# Nanobody mutations against a putative pterin-4-alpha-carbinolamine dehydratase

The target is a putative pterin-4-alpha-carbinolamine dehydratase from Flavobacteriales.

Target sequence: MRKKLDDSQIIESLSRLTLDWVLEDGFLKKSFKFKNFDNAIKFIKKVSVKCEEINHHPKWTNIYNTIDIELNTHDINGISELDFKLSEYMNITYNEVESD

Starting nanobody, numbered sequentially along the chain: QLQLVESGGGLVQAGGSLRLSCTASGFGNILGWFRQGPGKEREFVASIYKSVPETYYADSVKGRFTISRDNAKNTLYLQMNSLKSEDTAVYYCATSKRLITGVRELETFDYWGKGTRVTVSS

Folding the sequences together gives this model.
């Protein structure tokens, strides 16, 4: 469901995330830093499967062991539950990749 | 470029009250007050979101200080009651363009005023 969230809903959703994200300039943003490039690529591979499953894709930039993420829901010009669903999946995936 | 200007600082006796103001060309999503006492690091005092009524306070000021804002006037306030000598500090107004949950952290705030001095005499 692609419903635009208001600030109160965004604040609530941010508080529930297992790793901190920020809303800036209309995008839900986070920078992930990995132990090495191999782990960054593992993260991309795992997250890309989820992106296809929910038909929702990030703007992301990988430089060596760092991945910068920007999420929004373009067709509503805002942030939706899908952005938060993907951000939490990324948090979980990051912790999995970096712990084992 | 945001400009923040604090006012209302001064000398006040312990037990007294003082109201600080901060005017801005425009605030971001989070507005805050910090302070730096003699020989101490800058510390969180209070913060408020621009768009919702949620407020946060350092334990040391809870119940004595009240943060508020007037969005139409681009003004942030800090009402300080029951002042103690420990409240002596330079008070800084700050704001963040980001909407995040780290509302107490120095690193959250990107724009800072020059500060206004508060001295509480015993």
């Amino acid at each position: 469901m692609r419903k635009k969230l208001d600030d109160s809903q965004i604040i609530e959703s941010l508080s529930r995330l297992t790793l901190d994200w920020v809303l800036e300039d209309g995008f839900l943003k986070k920078s992930f830093k990995f132990k090495n490039f191999d782990n960054a690529i593992k993260f991309i591979k795992k997250v890309s499967v989820k992106c296809e499953e929910i038909n929702h894709h990030p703007k992301w930039t990988n430089i060596y062991n760092t991945i910068d993420i920007e999420l929004n829901t373009h067709d509503i010009n805002g942030i939706s539950e899908l952005d938060f669903k993907l951000s939490e999946y990324m948090n979980i995936t990051y912790n999995e990749v970096e712990s084992d | 470029q945001l400009q923040l200007v604090e006012s209302g600082g001064g000398l006040v006796q312990a037990g007294g009250s003082l109201r600080l103001s901060c005017t801005a060309s425009g605030f971001g999503n989070i507005l805050g007050w910090f302070r730096q006492g003699p020989g101490k690091e800058r510390e969180f005092v209070a913060s408020i979101y621009k768009s919702v009524p949620e407020t946060y306070y350092a334990d040391s000021v809870k119940g004595r200080f009240t943060i508020s804002r007037d969005n139409a006037k681009n003004t942030l306030y800090l009402q300080m009651n029951s002042l103690k000598s420990e409240d002596t500090a330079v008070y800084y107004c700050a704001t963040s363009k980001r909407l995040i949950t780290g509302v107490r952290e120095l690193e959250t705030f990107d724009y800072w005023g020059k500060g206004t001095r508060v001295t509480v005499s015993s």

All structures and binding effects here are computed estimates that have not been tested by experiment.

## The target's strand and neighbouring loop

Is the R98S+L99Y design predicted to out-bind the starting nanobody?

No, it falls far short. In the starting binder, Arg98 lies against the target's Val22 and Glu24. Binder Leu99 nestles among target Ile10, Ile11 and Leu23, and its backbone hydrogen-bonds to that of Leu23. The double mutant cannot be placed reliably on the target, and this design alone does not show which mutation is responsible.

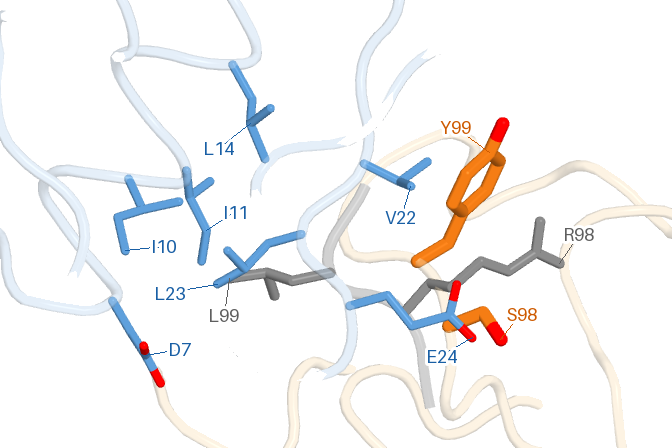
R98S+L99Y laid onto the earlier design's pose, with old side chains gray, new ones orange and target residues, including Ile11, Val22, Leu23 and Glu24, blue. Throughout, dashed lines are the polar contacts of just the one model drawn; the text follows the consensus of the predictions, so the two can differ.

In terms of modelled binding, is R98L alone an improvement or a regression over the starting nanobody?

A large regression. Arginine offers the target's Val22 and Glu24 a long hydrocarbon stem and a positive tip, whereas the leucine design has no dependable binding position. Leucine may lack the reach or the charge to suit this acidic spot on the strand.

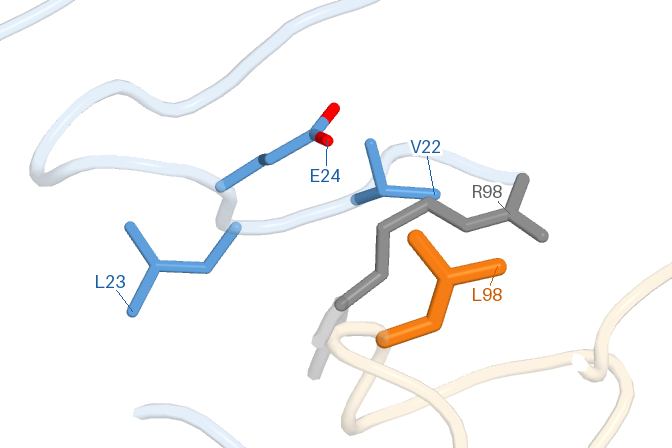
R98L laid onto the earlier design's pose, beside target Val22, Leu23 and Glu24.

Is I100F expected to favour binding or disfavour it?

It disfavours it strongly, so the starting nanobody remains the current lead. Binder Ile100 rests on target Val22, and with phenylalanine the arrangement of the complex becomes uncertain. A rigid aromatic ring may be too bulky so close to the strand.

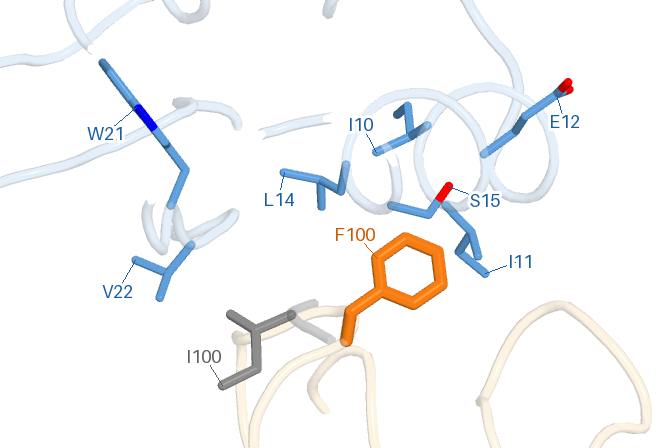
I100F, with target residues including Leu14, Trp21 and Val22.

Can the T101N design out-bind the current lead in the predictions?

Yes, by a wide margin, and it becomes the current lead. Binder Thr101 simply leans on Leu14 and Ser15 of the target's helix. Asn101 hydrogen-bonds to the backbone of target Leu14, Leu19 and Trp21, sits against Leu14 and Asp20, and pairs its own backbone with that of Trp21. Its amide can both donate and accept hydrogen bonds, which plausibly suits a loop with exposed backbone groups.

The nanobody also shifts. Its Asn29 meets target Ile11, its Tyr49 reaches Ser15, and its Arg98 forms a salt bridge with Glu24. Binder Ser51 and Val52 let go of target Asp7 and Ser8, respectively.

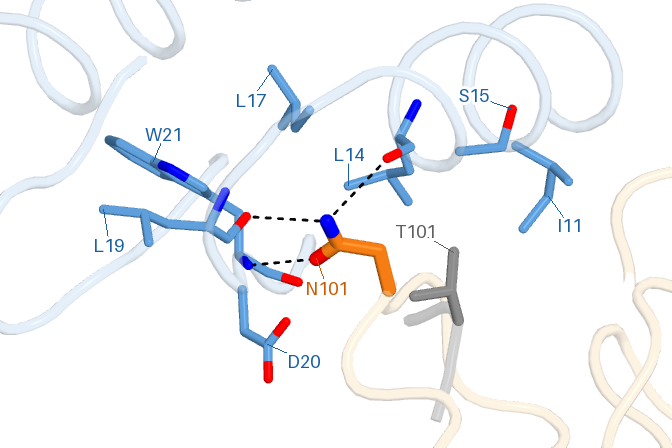
T101N, with target residues including Leu14, Leu19, Asp20 and Trp21.

For predicted binding, is Y56F+N101R an improvement or a regression over the current lead?

A large regression. Binder Arg101 touches target Leu14 and Ser15 but makes none of asparagine's hydrogen bonds, and the contacts elsewhere revert to their starting pattern. Binder Tyr56 only grazes target Ser15, and Phe56 has no consistent partner. Position 101 is therefore the likelier cause, although the two mutations are not separated.

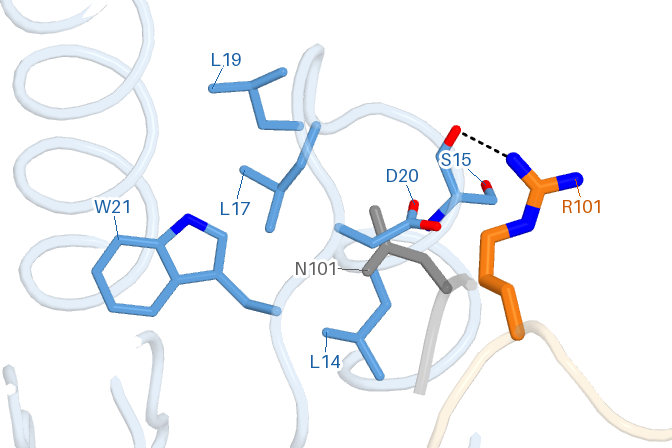
N101R, with target residues including Leu14, Ser15 and Trp21.

## Around the target's Asp20 and Trp21

Does I100T+E105Y favour or disfavour modelled binding?

It favours it, and both mutations enter the current lead. Binder Thr100 keeps isoleucine's contact with target Val22 and adds a hydrogen bond to the Trp21 backbone, as its compact shape and hydroxyl allow. Binder Glu105 holds a negative charge near the target's similarly charged Asp20, while Tyr105 lies against that aspartate and hydrogen-bonds to it. Both changes look chemically helpful, so neither can take sole credit.

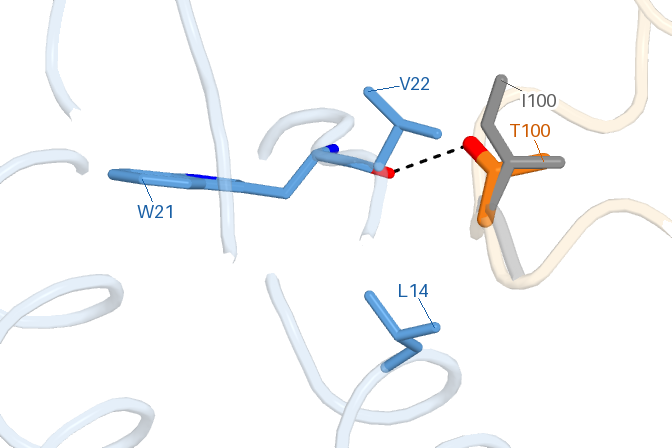
I100T, with target Leu14, Trp21 and Val22.

With threonine restored, is the N101T design expected to out-bind the current lead?

No, it falls short. The hydrogen bonds from position 101 disappear, leaving threonine against target Leu14 and Ser15. The nanobody moves, with its Ser51 and Val52 returning to target Asp7 and Ser8 and its Tyr49 leaving Ser15. Threonine is polar, but its short side chain apparently cannot stand in for the amide.

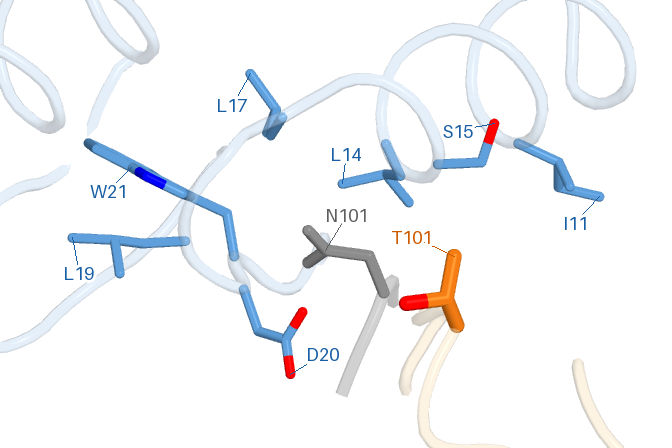
N101T, with target residues including Leu14, Ser15, Leu19 and Trp21.

In computed binding, is G102R an improvement or a regression over the current lead?

A large regression. Binder Gly102 only brushes target Asp20 and Trp21, whereas Arg102 presses against Asp20 and forms a salt bridge. However, the nanobody shifts, and its Asn101 loses the hydrogen bond to target Leu14. Binder Tyr49 and Val52 also part from target Ser15 and Glu12. Making room for arginine seems to cost more than the charge pair returns.

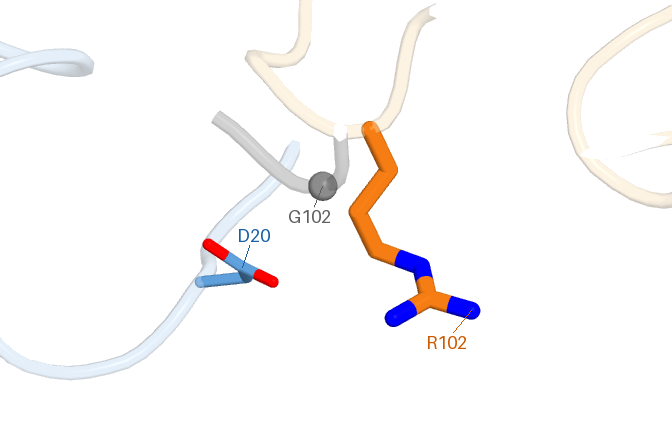
G102R, with target Asp20.

## The target's helix and the loop that follows it

Is V52L+Y105E predicted to favour binding or disfavour it?

It favours it, giving a current lead with Leu52, Thr100, Asn101 and the original Glu105. Binder Val52 touches target Glu12, while the longer Leu52 rests on Ile11, a more natural hydrophobic partner. Glu105 gives up tyrosine's hydrogen bond and again puts a like charge near target Asp20. The chemistry points to leucine as the source of the gain, though this pair alone cannot establish that.

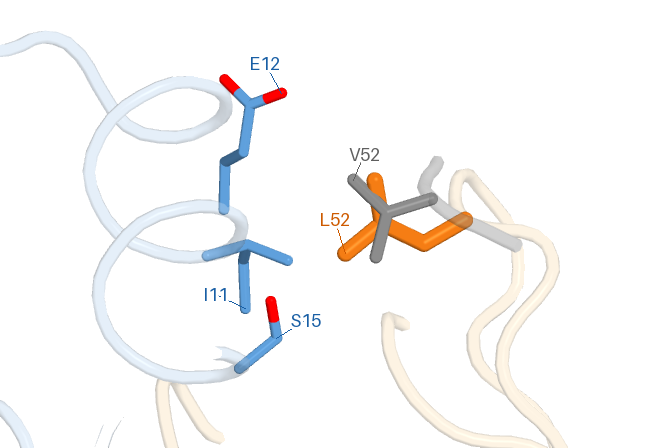
V52L, with target Ile11, Glu12 and Ser15.

Can the N101F design surpass the current lead in modelled binding?

No, it falls far behind. In the current lead, binder Asn101 hydrogen-bonds to the backbone of target Leu17 as well as Leu14, Leu19 and Trp21. Phenylalanine's ring cannot make these bonds and probably does not fit, and no convincing complex emerges.

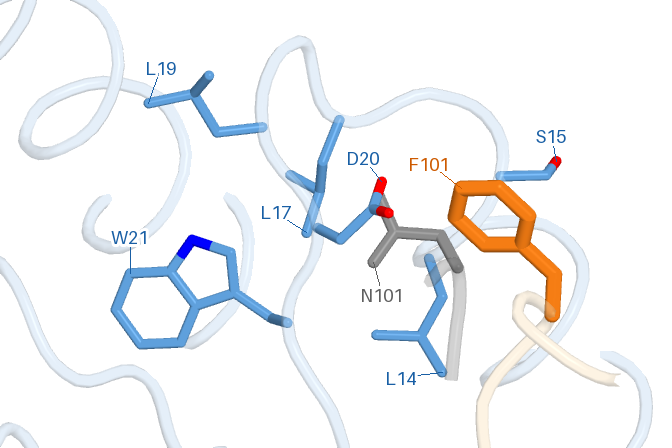
N101F, with target residues including Leu14, Leu17, Leu19 and Trp21.

Is N101V, with its smaller side chain, a predicted improvement or a regression in binding over the current lead?

A large regression. Binder Val101 touches target Leu14 and Ser15, much as the similarly shaped threonine does, without bonding to the loop. Binder Asn29 and Tyr49 lose target Ile11 and Ser15, respectively, and new contacts from Leu52 and Arg98 do not compensate. Avoiding bulk is apparently not enough without the amide.

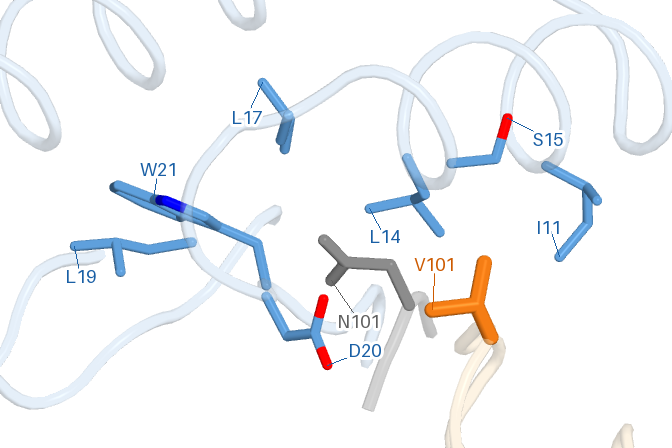
N101V, with target residues including Ile11, Leu14, Ser15 and Trp21.

Does L99Y on its own favour or disfavour computed binding?

Neither, it seems, and the current lead keeps Leu99. Both residues contact target Asp7, Ile11 and Leu23 and pair with the Leu23 backbone. Tyrosine also reaches target Ile10 and hydrogen-bonds to Asp7, and the contacts do not explain why this brings no gain. Its tolerance here hints that R98S drives the loss in R98S+L99Y, although the surrounding sequence differs.

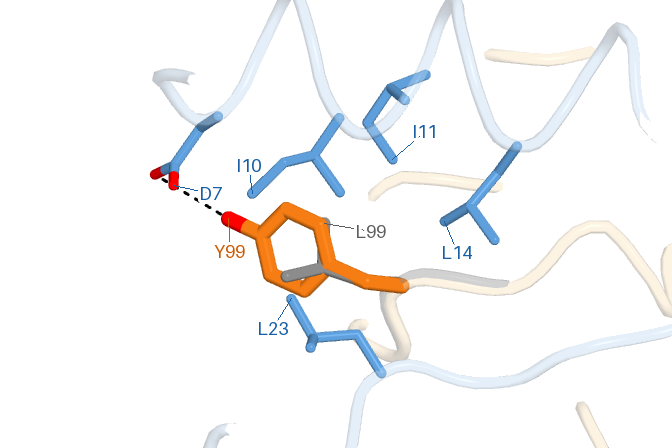
L99Y, with target residues including Asp7, Ile10, Ile11 and Leu23.

Now that the binder carries Leu52 and Glu105, is the N101T design predicted to out-bind the current lead?

No, it falls far short. Threonine again trades the hydrogen-bond network for simple contact with target Leu14 and Ser15. As the nanobody repositions, its Leu52 slides from target Ile11 to Asp7 and Ser8, and its Asn29 leaves Ile11 too. This suggests that Asn101 also helps align the binder along the helix.

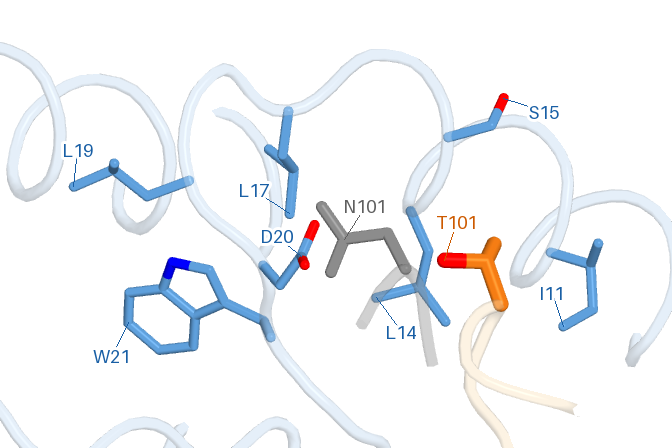
N101T, with target residues including Ile11, Leu14, Leu17 and Trp21.

In terms of expected binding, is L52V an improvement or a regression over the current lead?

A regression. Binder Val52 touches both Ile11 and Glu12 of the target, while Leu52 engages Ile11 alone. This single mutation isolates leucine's advantage and supports its role in V52L+Y105E. The list of partners does not explain the difference, but the longer side chain may fit Ile11 more snugly.

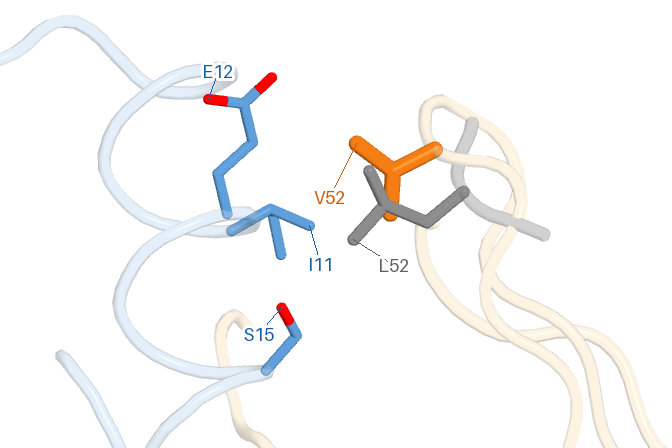
L52V, with target Ile11, Glu12 and Ser15.

## The nanobody's CDR3 and CDR1 loops

Is T100Y+N101Y expected to favour binding or disfavour it?

It disfavours it strongly relative to the current lead. Binder Thr100 and Asn101 both hydrogen-bond to the target backbone around Trp21, and with tyrosines in their place the nanobody finds no reliable position. The rings probably crowd the site, in keeping with the phenylalanine result at each position, but their separate effects are unknown.

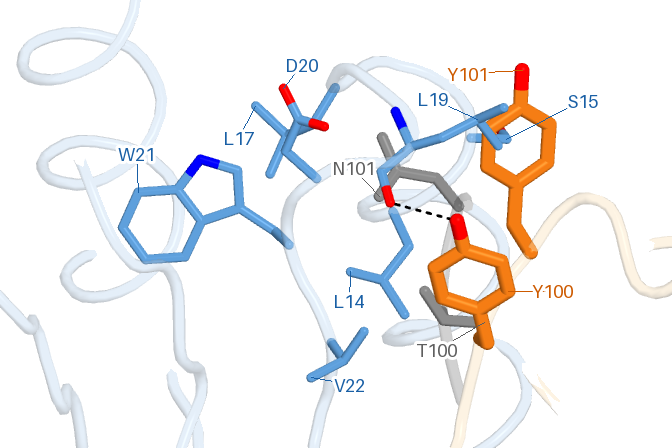
T100Y+N101Y, with target residues including Leu14, Asp20, Trp21 and Val22.

Can the N29Y+G102R design out-bind the current lead, as modelled?

No, it trails far behind. Binder Asn29 rests on target Ile11, whereas Tyr29 only skims Asp7 and Leu23. Binder Arg102, like glycine, has little contact with target Asp20 and makes no salt bridge this time. Binder Thr100 loses its hydrogen bond to target Trp21, and Leu52 and Tyr49 leave Ile11 and Ser15. G102R alone is damaging in an earlier design, so the contribution of N29Y is unclear.

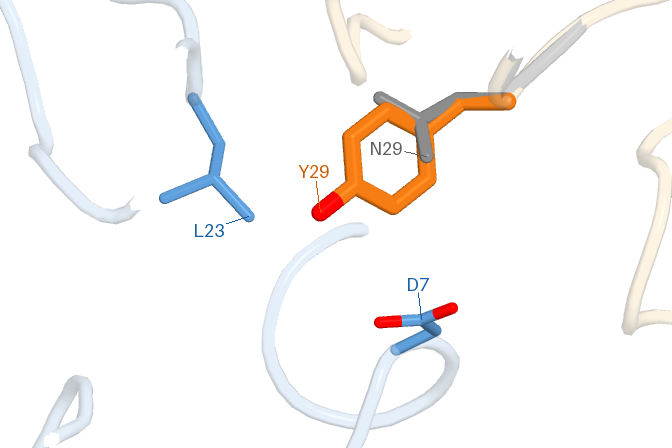
N29Y, with the old binder laid onto the new pose, beside target Asp7 and Leu23.

## The whole interface

The best design of the series carries V52L+I100T+T101N. Its interface is modelled with confidence, and it is predicted to bind far better than the starting nanobody.

Its sequence: QLQLVESGGGLVQAGGSLRLSCTASGFGNILGWFRQGPGKEREFVASIYKSLPETYYADSVKGRFTISRDNAKNTLYLQMNSLKSEDTAVYYCATSKRLTNGVRELETFDYWGKGTRVTVSS

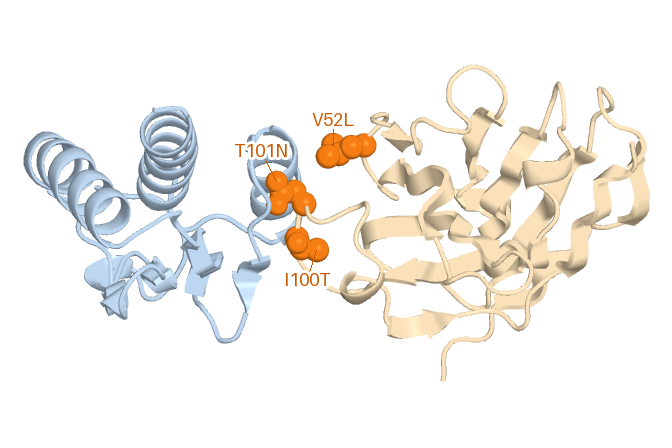
The whole final complex, with the target pale blue, the binder pale orange and the side chains changed by V52L+I100T+T101N as orange spheres.

Above all, the predictions favour asparagine at binder position 101, where a small amide can bond to the target backbone at Leu14, Leu17, Leu19 and Trp21. Beside it, they favour a compact residue at 100. Threonine there touches target Val22 and bonds to Trp21, although its benefit is not tested alone.

On the helix, the favoured arrangement gathers binder Asn29, Tyr49 and Leu52 around target Ile11, with leucine preferred to valine at 52. Binder position 99 accepts leucine or tyrosine, both of which keep the backbone pairing with target Leu23. Arg98 is worth retaining on the evidence of the early designs, even though it is not among the final design's main contacts. Glu105 is tolerated despite the nearby target Asp20.

The predictions argue against aromatic rings at 100, every tested alternative to asparagine at 101, leucine at 98, and arginine in place of Gly102. An added salt bridge appears to be a poor trade if it disturbs the hydrogen bonds to the target's backbone.